Scientist: The target is the ribonuclease P protein component from Cytophagales: MSQTFKKYERLCHKKVIESLFDRGNPLNKSFAVYPIRVIYQKTEKEQLAPKVLFSVSKRSFKKAVDRNLLKRRLREAYRLHKSLVSNPQLNIVFLYTPRVETSYQEIEKAMVSILQRIQ

The starting nanobody is: EVQLVESGGGLVQPGGSLRLSCAASVFDINFFHMGWFRQAPGQEREFVALIGPDGDNTDYSDSAKGRFTISRDNAKNTVYLQMNSLKPEDTGVYFCAAERLDTFPDDPDDSAYWGQGTQVTVSS

A model of the two together, with the target as the first chain:
């Protein structure tokens, strides 16, 4: 499987993103591995790969350069390890949870752990 | 489908207290940074308090520190603002906000979901 990150892998449809946060939806699951919290759902729509979103709060990091750095670290860690997820019928949100910057290595370790668990 | 509803505003004398609530029925606010903002007539909306999804990452404006406490109740899908030692300068419309998620570095709109507001009036 390619280690690139393609546009069709982006979770960007507003109503789909909102559905991951509907209370009581049994298809939605979540857990945390510091510094990441993941929310994911199975989808019935046919798709070539999981659709993913990486989020860094403006309330945690006021400077866009800092948020973009952390988003790129999340995306890079996912891109390199996404073959750990075999099911393409998933919508996944990765939330960066702390208010302090963490290293790429720490993010990568958490990402690998998450991707192994959502198998 | 995102709908935030504030309540608990009213008229109170200086030194008094109020507790504001912000609730949603469907949208799970427990995953989001939630905040309180206020707006006096003729002024810009200003930050009051912030709470992170896990409840640990609280922040307050200088004017709110020591007097206001933000909290959340996950079972009720509700965020609270306990306001003590109220002053006339605290008067305004108080808005609840849920931070919208970013997607990528070239993200579209990253504004908040906003409630309609609840009036707080502090006067003798």
């Amino acid at each position: 499987m390619s280690q690139t990150f393609k546009k069709y892998e982006r979770l960007c449809h507003k109503k789909v993103i909102e559905s991951l946060f509907d209370r009581g939806n049994p298809l939605n699951k979540s857990f945390a591995v510091y510094p990441i919290r993941v929310i994911y759902q199975k989808t019935e729509k046919e798709q070539l790969a999981p659709k993913v979103l990486f989020s860094v709060s403006k309330r945690s990091f006021k400077k866009a350069v800092d948020r973009n750095l952390l988003k790129r670290r999340l995306r890079e860690a996912y891109r390199l390890h996404k073959s750990l997820v075999s099911n393409p019928q998933l919508n996944i949100v990765f939330l960066y949870t702390p208010r302090v910057e963490t290293s790429y290595q720490e993010i990568e370790k958490a990402m690998v752990s998450i991707l192994q668990r959502i198998q | 489908e995102v709908q935030l509803v504030e309540s608990g505003g009213g008229l109170v004398q200086p030194g008094g207290s109020l507790r504001l609530s912000c609730a949603a029925s469907v949208f799970d606010i427990n995953f989001f940074h939630m905040g309180w903002f206020r707006q006096a007539p003729g002024q810009e909306r200003e930050f009051v308090a912030l709470i992170g999804p896990d409840g640990d990452n609280t922040d307050y404006s200088d004017s709110a520190k020591g007097r206001f406490t933000i909290s959340r109740d996950n079972a009720k899908n509700t965020v609270y603002l306990q306001m003590n030692s109220l002053k006339p300068e605290d008067t305004g419309v108080y808005f609840c906000a849920a931070e919208r998620l970013d997607t990528f570095p070239d993200d579209p709109d990253d504004s908040a979901y906003w409630g309609q507001g609840t009036q707080v009036t502090v006067s003798s």

Colleague: All structures and binding effects here are computed rather than measured.

Scientist: Numbering each chain sequentially, the binder's S111, in CDR3, has no steady target contact. How does S111D rank against the start?

Colleague: Above it in predicted binding, so this mutant becomes the current lead. D111 rests against target K58 and forms salt bridges with K58 and R59. Pairing an acid with this basic loop probably outweighs the few contacts lost elsewhere.

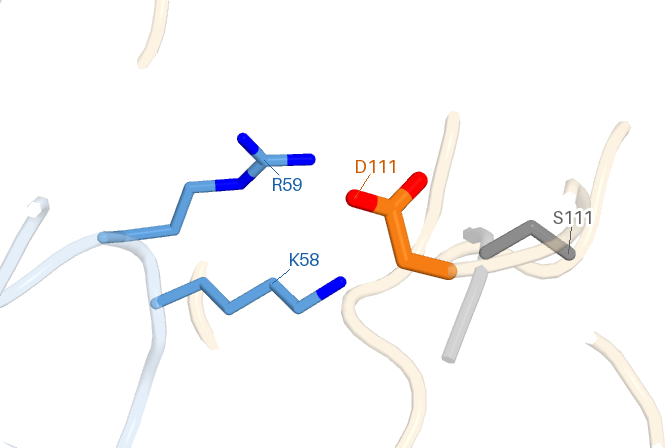
S111D with target K58 and R59, showing the old side chain in gray, the new in orange and target residues in blue. Throughout, dashed lines are the polar contacts of just the one model drawn; a bond that most other predictions lack is treated as absent in the text.

Scientist: In CDR1, V26 touches target D22 and shares a backbone hydrogen bond with R23. In CDR3, L101 meets target F21, S55 and L95, while D102 pairs with target K71. True or false: V26W, L101Q and D102Y together reduce binding.

Colleague: True, predicted binding is far poorer. No reliable bound arrangement emerges, and the blame cannot be divided among the three replacements.

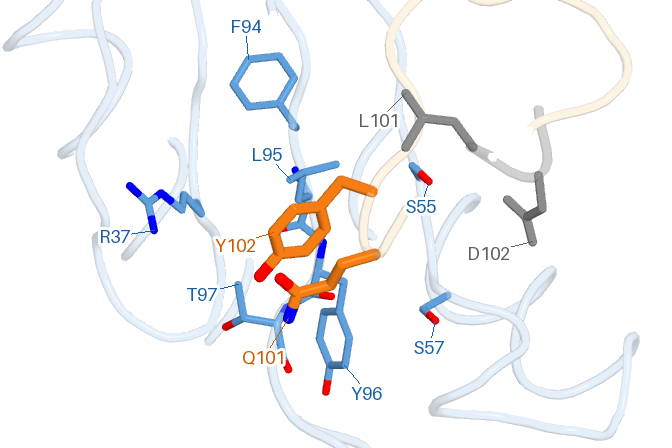
D102Y and L101Q overlaid on the earlier pose, near target S55, S57 and L95.

Scientist: Does L101M alone, changing that leucine beside target F21, S55 and L95, strengthen or weaken the complex?

Colleague: It greatly weakens the predicted complex, leaving the binder's placement uncertain. Methionine is also hydrophobic, so leucine's branched shape may be what suits this patch.

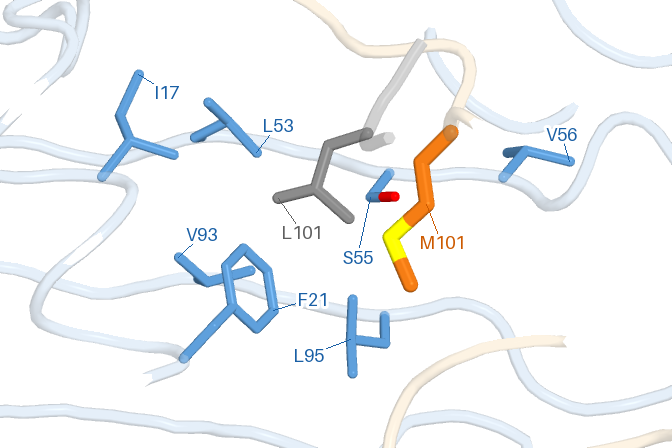
L101M with target F21, L53, S55 and L95.

Scientist: F31, in CDR1, lies against target F21, S30, R37, I39 and L95. Is F31E worse at binding than the current lead?

Colleague: Yes, it is predicted to be far worse, with no dependable docking. Despite the nearby target R37, a carboxylate probably cannot replace a ring covering so much nonpolar surface.

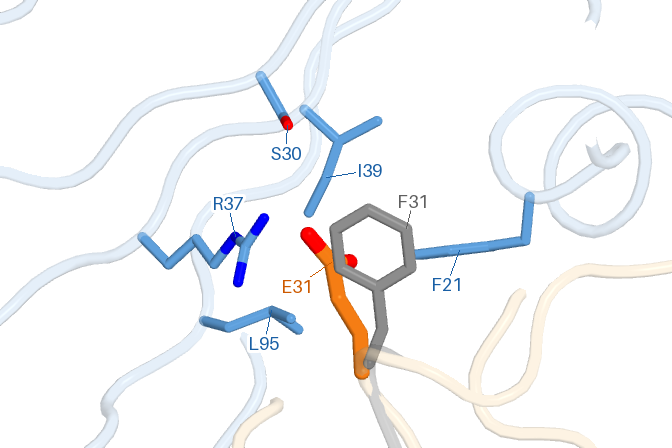
F31E overlaid on the earlier pose, with target F21, S30, R37, I39 and L95.

Scientist: CDR2's N57 touches and hydrogen-bonds to target R99, CDR3's R100 sits near the like-charged target K14, and L101 occupies its hydrophobic patch. Would N57W, R100Q and L101Y together gain or lose affinity?

Colleague: They are expected to lose a great deal. The binding geometry is unresolved. Tyrosine might crowd the leucine's site, but this mutant doesn't isolate that effect.

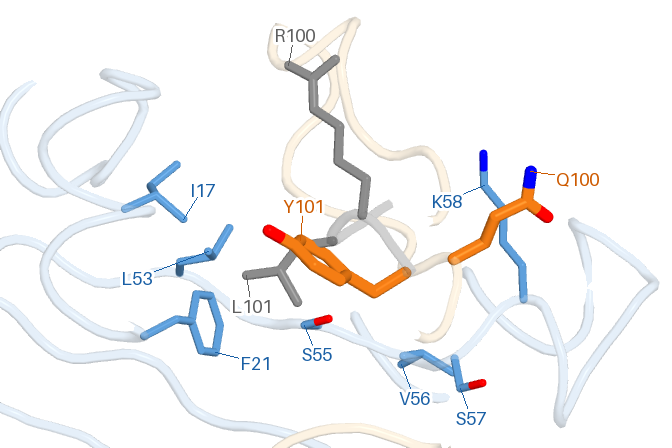
L101Y and R100Q with target I17, F21, L53 and S55.

Scientist: CDR1's F27 and F32 both touch target F21, and binder D111 pairs with target K58 and R59. Where does a mutant with F27R, F32Y and D111E rank?

Colleague: Far below the current lead in predicted binding. With no trustworthy model of the complex and two contact regions changed, this mutant alone cannot identify the cause.

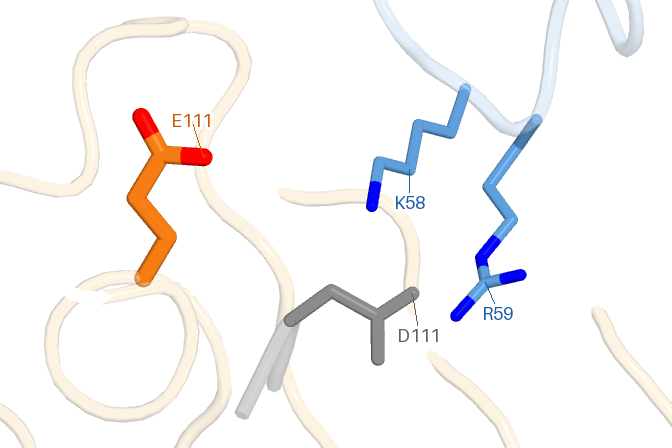
D111E overlaid on the earlier pose, with target K58 and R59.

Scientist: Binder N57 has that hydrogen bond to target R99. True or false: with N57D, the binder no longer binds as well.

Colleague: True, it is predicted to bind less well. D57 still touches target R99, but the hydrogen bond disappears and no salt bridge replaces it, which may explain the loss. Nearby opposite charges don't necessarily pair.

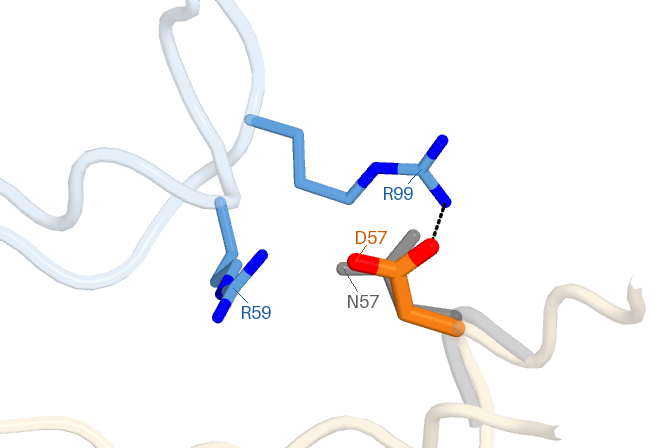
N57D with target R59 and R99.

Scientist: The binder's E99, in CDR3, hydrogen-bonds to target S57. Does E99A strengthen or weaken the complex?

Colleague: It weakens it sharply in the prediction, and the binder has no clear placement. Alanine cannot make that side-chain bond, and losing an acid beside the basic loop probably hurts too.

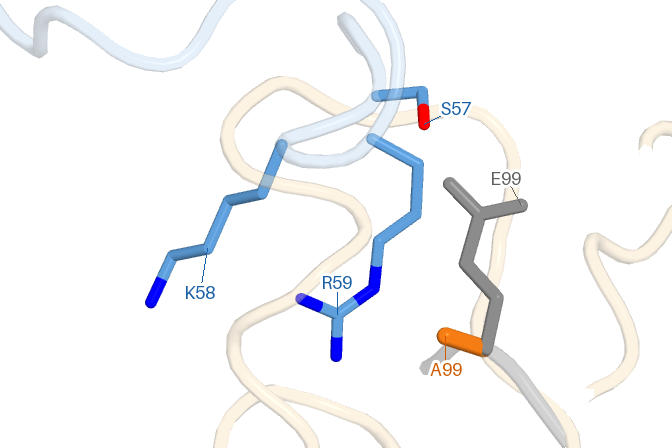
E99A overlaid on the earlier pose, with target S57, K58 and R59.

Scientist: H33, in CDR1, also hydrogen-bonds to target S57 and leans on R59. Is H33L a poorer binder than the current lead?

Colleague: Yes, much poorer by computation, with no convincing bound structure. Leucine's side chain cannot hydrogen-bond, which likely makes it a poor partner for this polar loop.

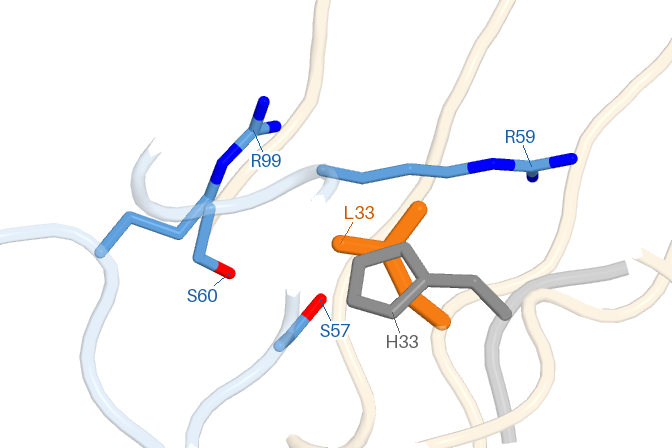
H33L with target S57, R59, S60 and R99.

Scientist: Binder V26 rests on target D22 and bonds to the backbone of R23. Is V26N likely to gain or lose affinity?

Colleague: A large loss is predicted. N26 only grazes target F21 and D22, and the backbone bond is gone. Binder N77 gains a hydrogen bond to target R23, but binder D111 loses its bridge to target R59. Valine's branching may help hold the backbone in its bonding position.

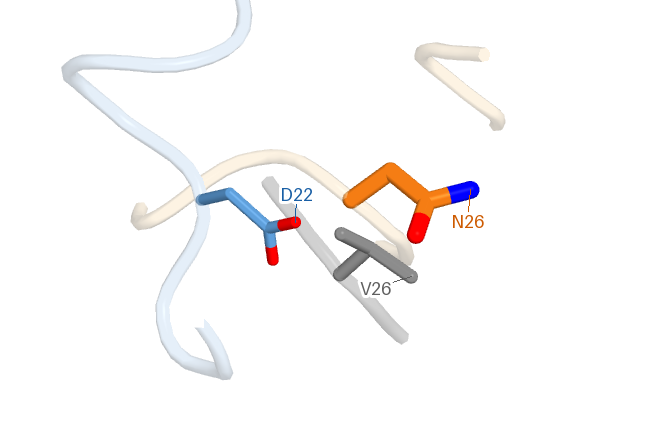
V26N with target D22.

Scientist: Y113, in CDR3, lies against target K14 and E18, hydrogen-bonding to the latter. How should Y113E rank?

Colleague: Far below the current lead in modelled binding. E113 makes no lasting contact, binder V26 loses its packing against target D22, and binder D111 its bridge to target R59. Glutamate lacks the ring's surface and may be repelled by target E18.

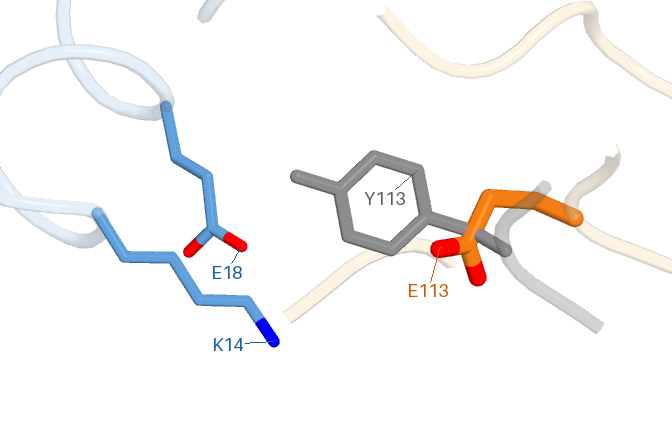
Y113E with target K14 and E18.

Scientist: Binder V26 meets target D22 and R23, while binder F31 and L101 share target F21 and L95. True or false: combining V26A, F31R and L101K reduces binding.

Colleague: True, predicted binding falls steeply, and no credible docking remains. Two added positive charges plausibly suit neither the hydrophobic patch nor this basic target, though the individual effects are unknown.

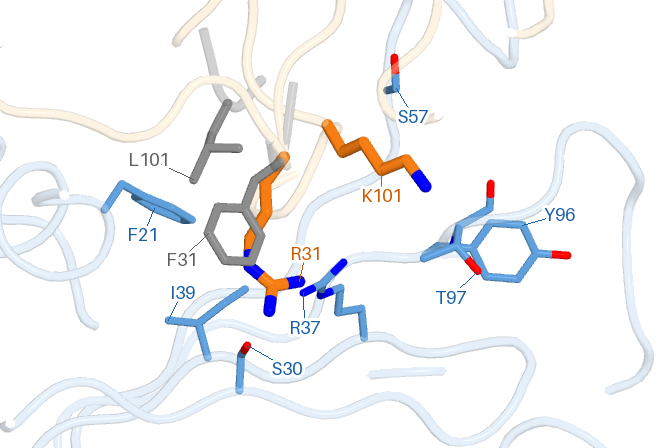
F31R and L101K overlaid on the earlier pose, near target F21, R37, I39 and S57.

Scientist: Does F32Y alone, changing a binder ring that touches target F21, strengthen or weaken the complex?

Colleague: It severely weakens the modelled complex, leaving its geometry uncertain. The added hydroxyl may lack room or a partner. This replacement could account for the earlier result with F27R and D111E, so those two remain unjudged.

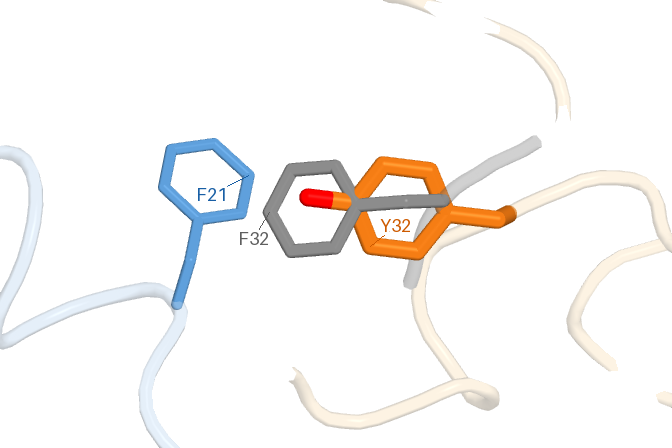
F32Y with target F21.

Scientist: D28, in CDR1, touches target R23 and shares a backbone hydrogen bond with F21. Is D28V worse at binding?

Colleague: Yes, far worse in the prediction, with no settled binding mode. Valine has the same backbone groups, so perhaps aspartate matters for the loop's shape or for its charge near target R23.

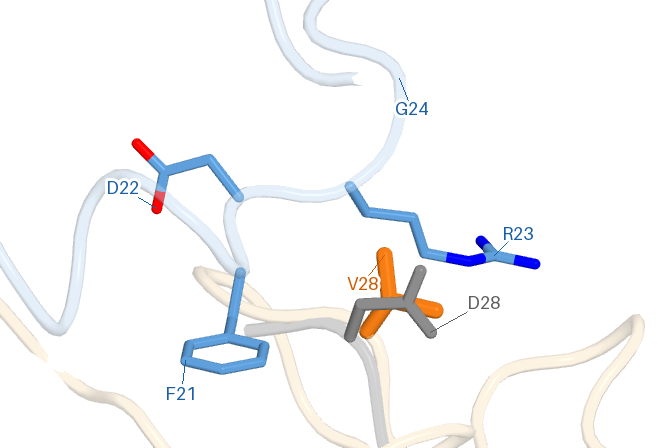
D28V overlaid on the earlier pose, with target F21, D22, R23 and G24.

Scientist: Back to binder F31, spanning target F21, S30, R37, I39 and L95. Would F31T gain or lose affinity?

Colleague: It is expected to lose heavily, and the binder cannot be placed reliably. Threonine is uncharged, so the missing large ring is probably the problem it shares with glutamate and arginine here.

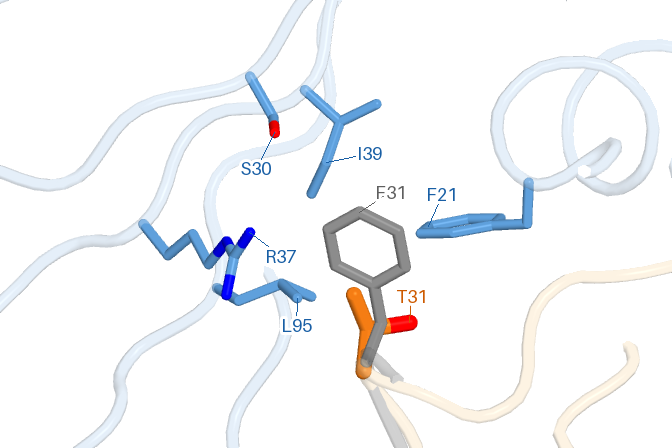
F31T overlaid on the earlier pose, with target F21, S30, R37, I39 and L95.

Scientist: CDR3's F104 touches target F5, R10 and F54 in the starting design, but has no steady contact in the current lead. Where does F104S rank?

Colleague: Higher in predicted binding, so it joins S111D in the current lead. S104 has no steady contact either, and binder D111 loses its bridge to target R59. The contacts don't explain the gain.

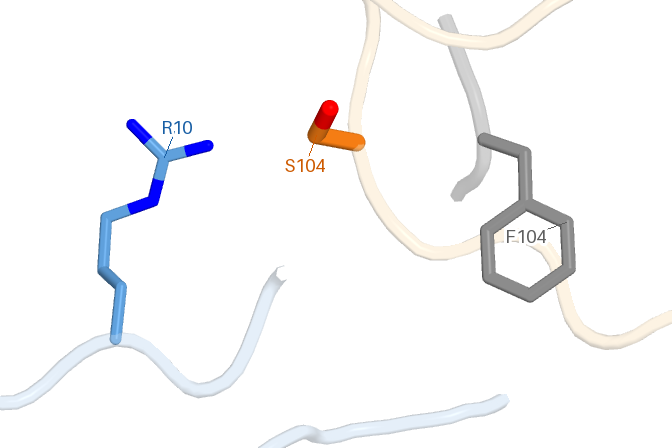
F104S near target R10, with the old binder overlaid on the new pose.

Scientist: CDR1's N30 just brushes target R37, CDR3's T103 touches target L53, and binder S104 has no steady partner. True or false: N30S, T103F and S104D together reduce binding.

Colleague: False, predicted binding improves, and all three are kept. F103 retains target L53 and also reaches K14 and I17 on the target's helix. Binder S30 still only brushes target R37, and D104 finds no steady partner. The ring's wider packing is a plausible cause, but no mutant isolates it.

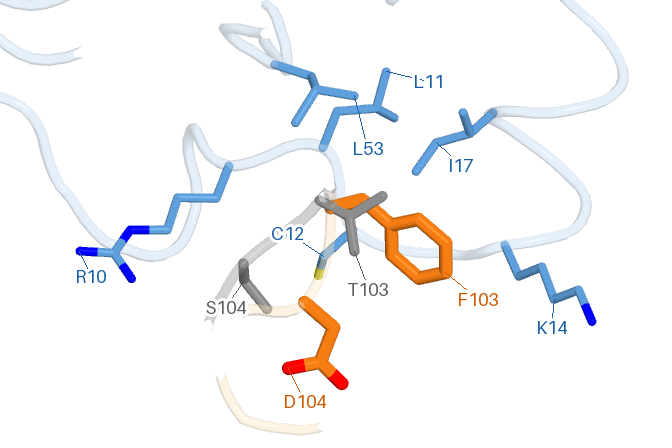
T103F and S104D with target R10, K14, I17 and L53.

Scientist: Which design is best overall?

Colleague: That one, which is predicted to bind far better than the start. It carries N30S, T103F, F104D and S111D: EVQLVESGGGLVQPGGSLRLSCAASVFDISFFHMGWFRQAPGQEREFVALIGPDGDNTDYSDSAKGRFTISRDNAKNTVYLQMNSLKPEDTGVYFCAAERLDFDPDDPDDDAYWGQGTQVTVSS

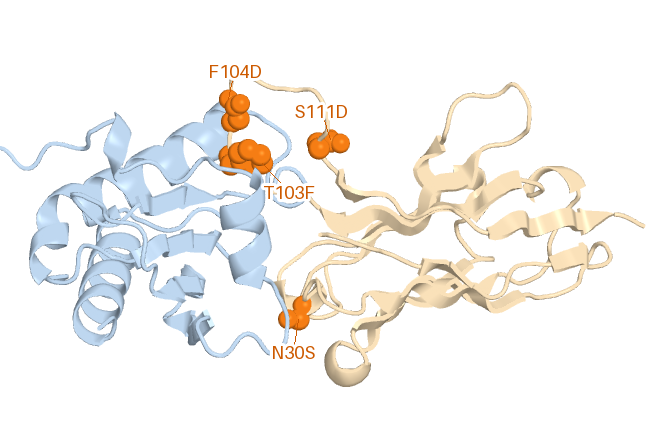
The whole final complex, with the target pale blue, the binder pale orange and side chains that differ from the start as orange spheres.

Scientist: What does this target want from a binder?

Colleague: The predictions favor closely fitted hydrophobic side chains around target F21, L53 and L95: phenylalanine at binder positions 31 and 32, leucine at 101, and possibly a ring at 103. For the target's S57–R59 loop, they favor polar and acidic partners, namely binder H33, E99 and D111. They also favor keeping binder V26 and D28 along target F21–R23, Y113 against target E18, and N57 beside target R99. Position 104 needs no ring.

They argue against small or charged residues at binder position 31, against giving up those hydrogen bonds, and against assuming that a conservative replacement such as L101M or F32Y is harmless.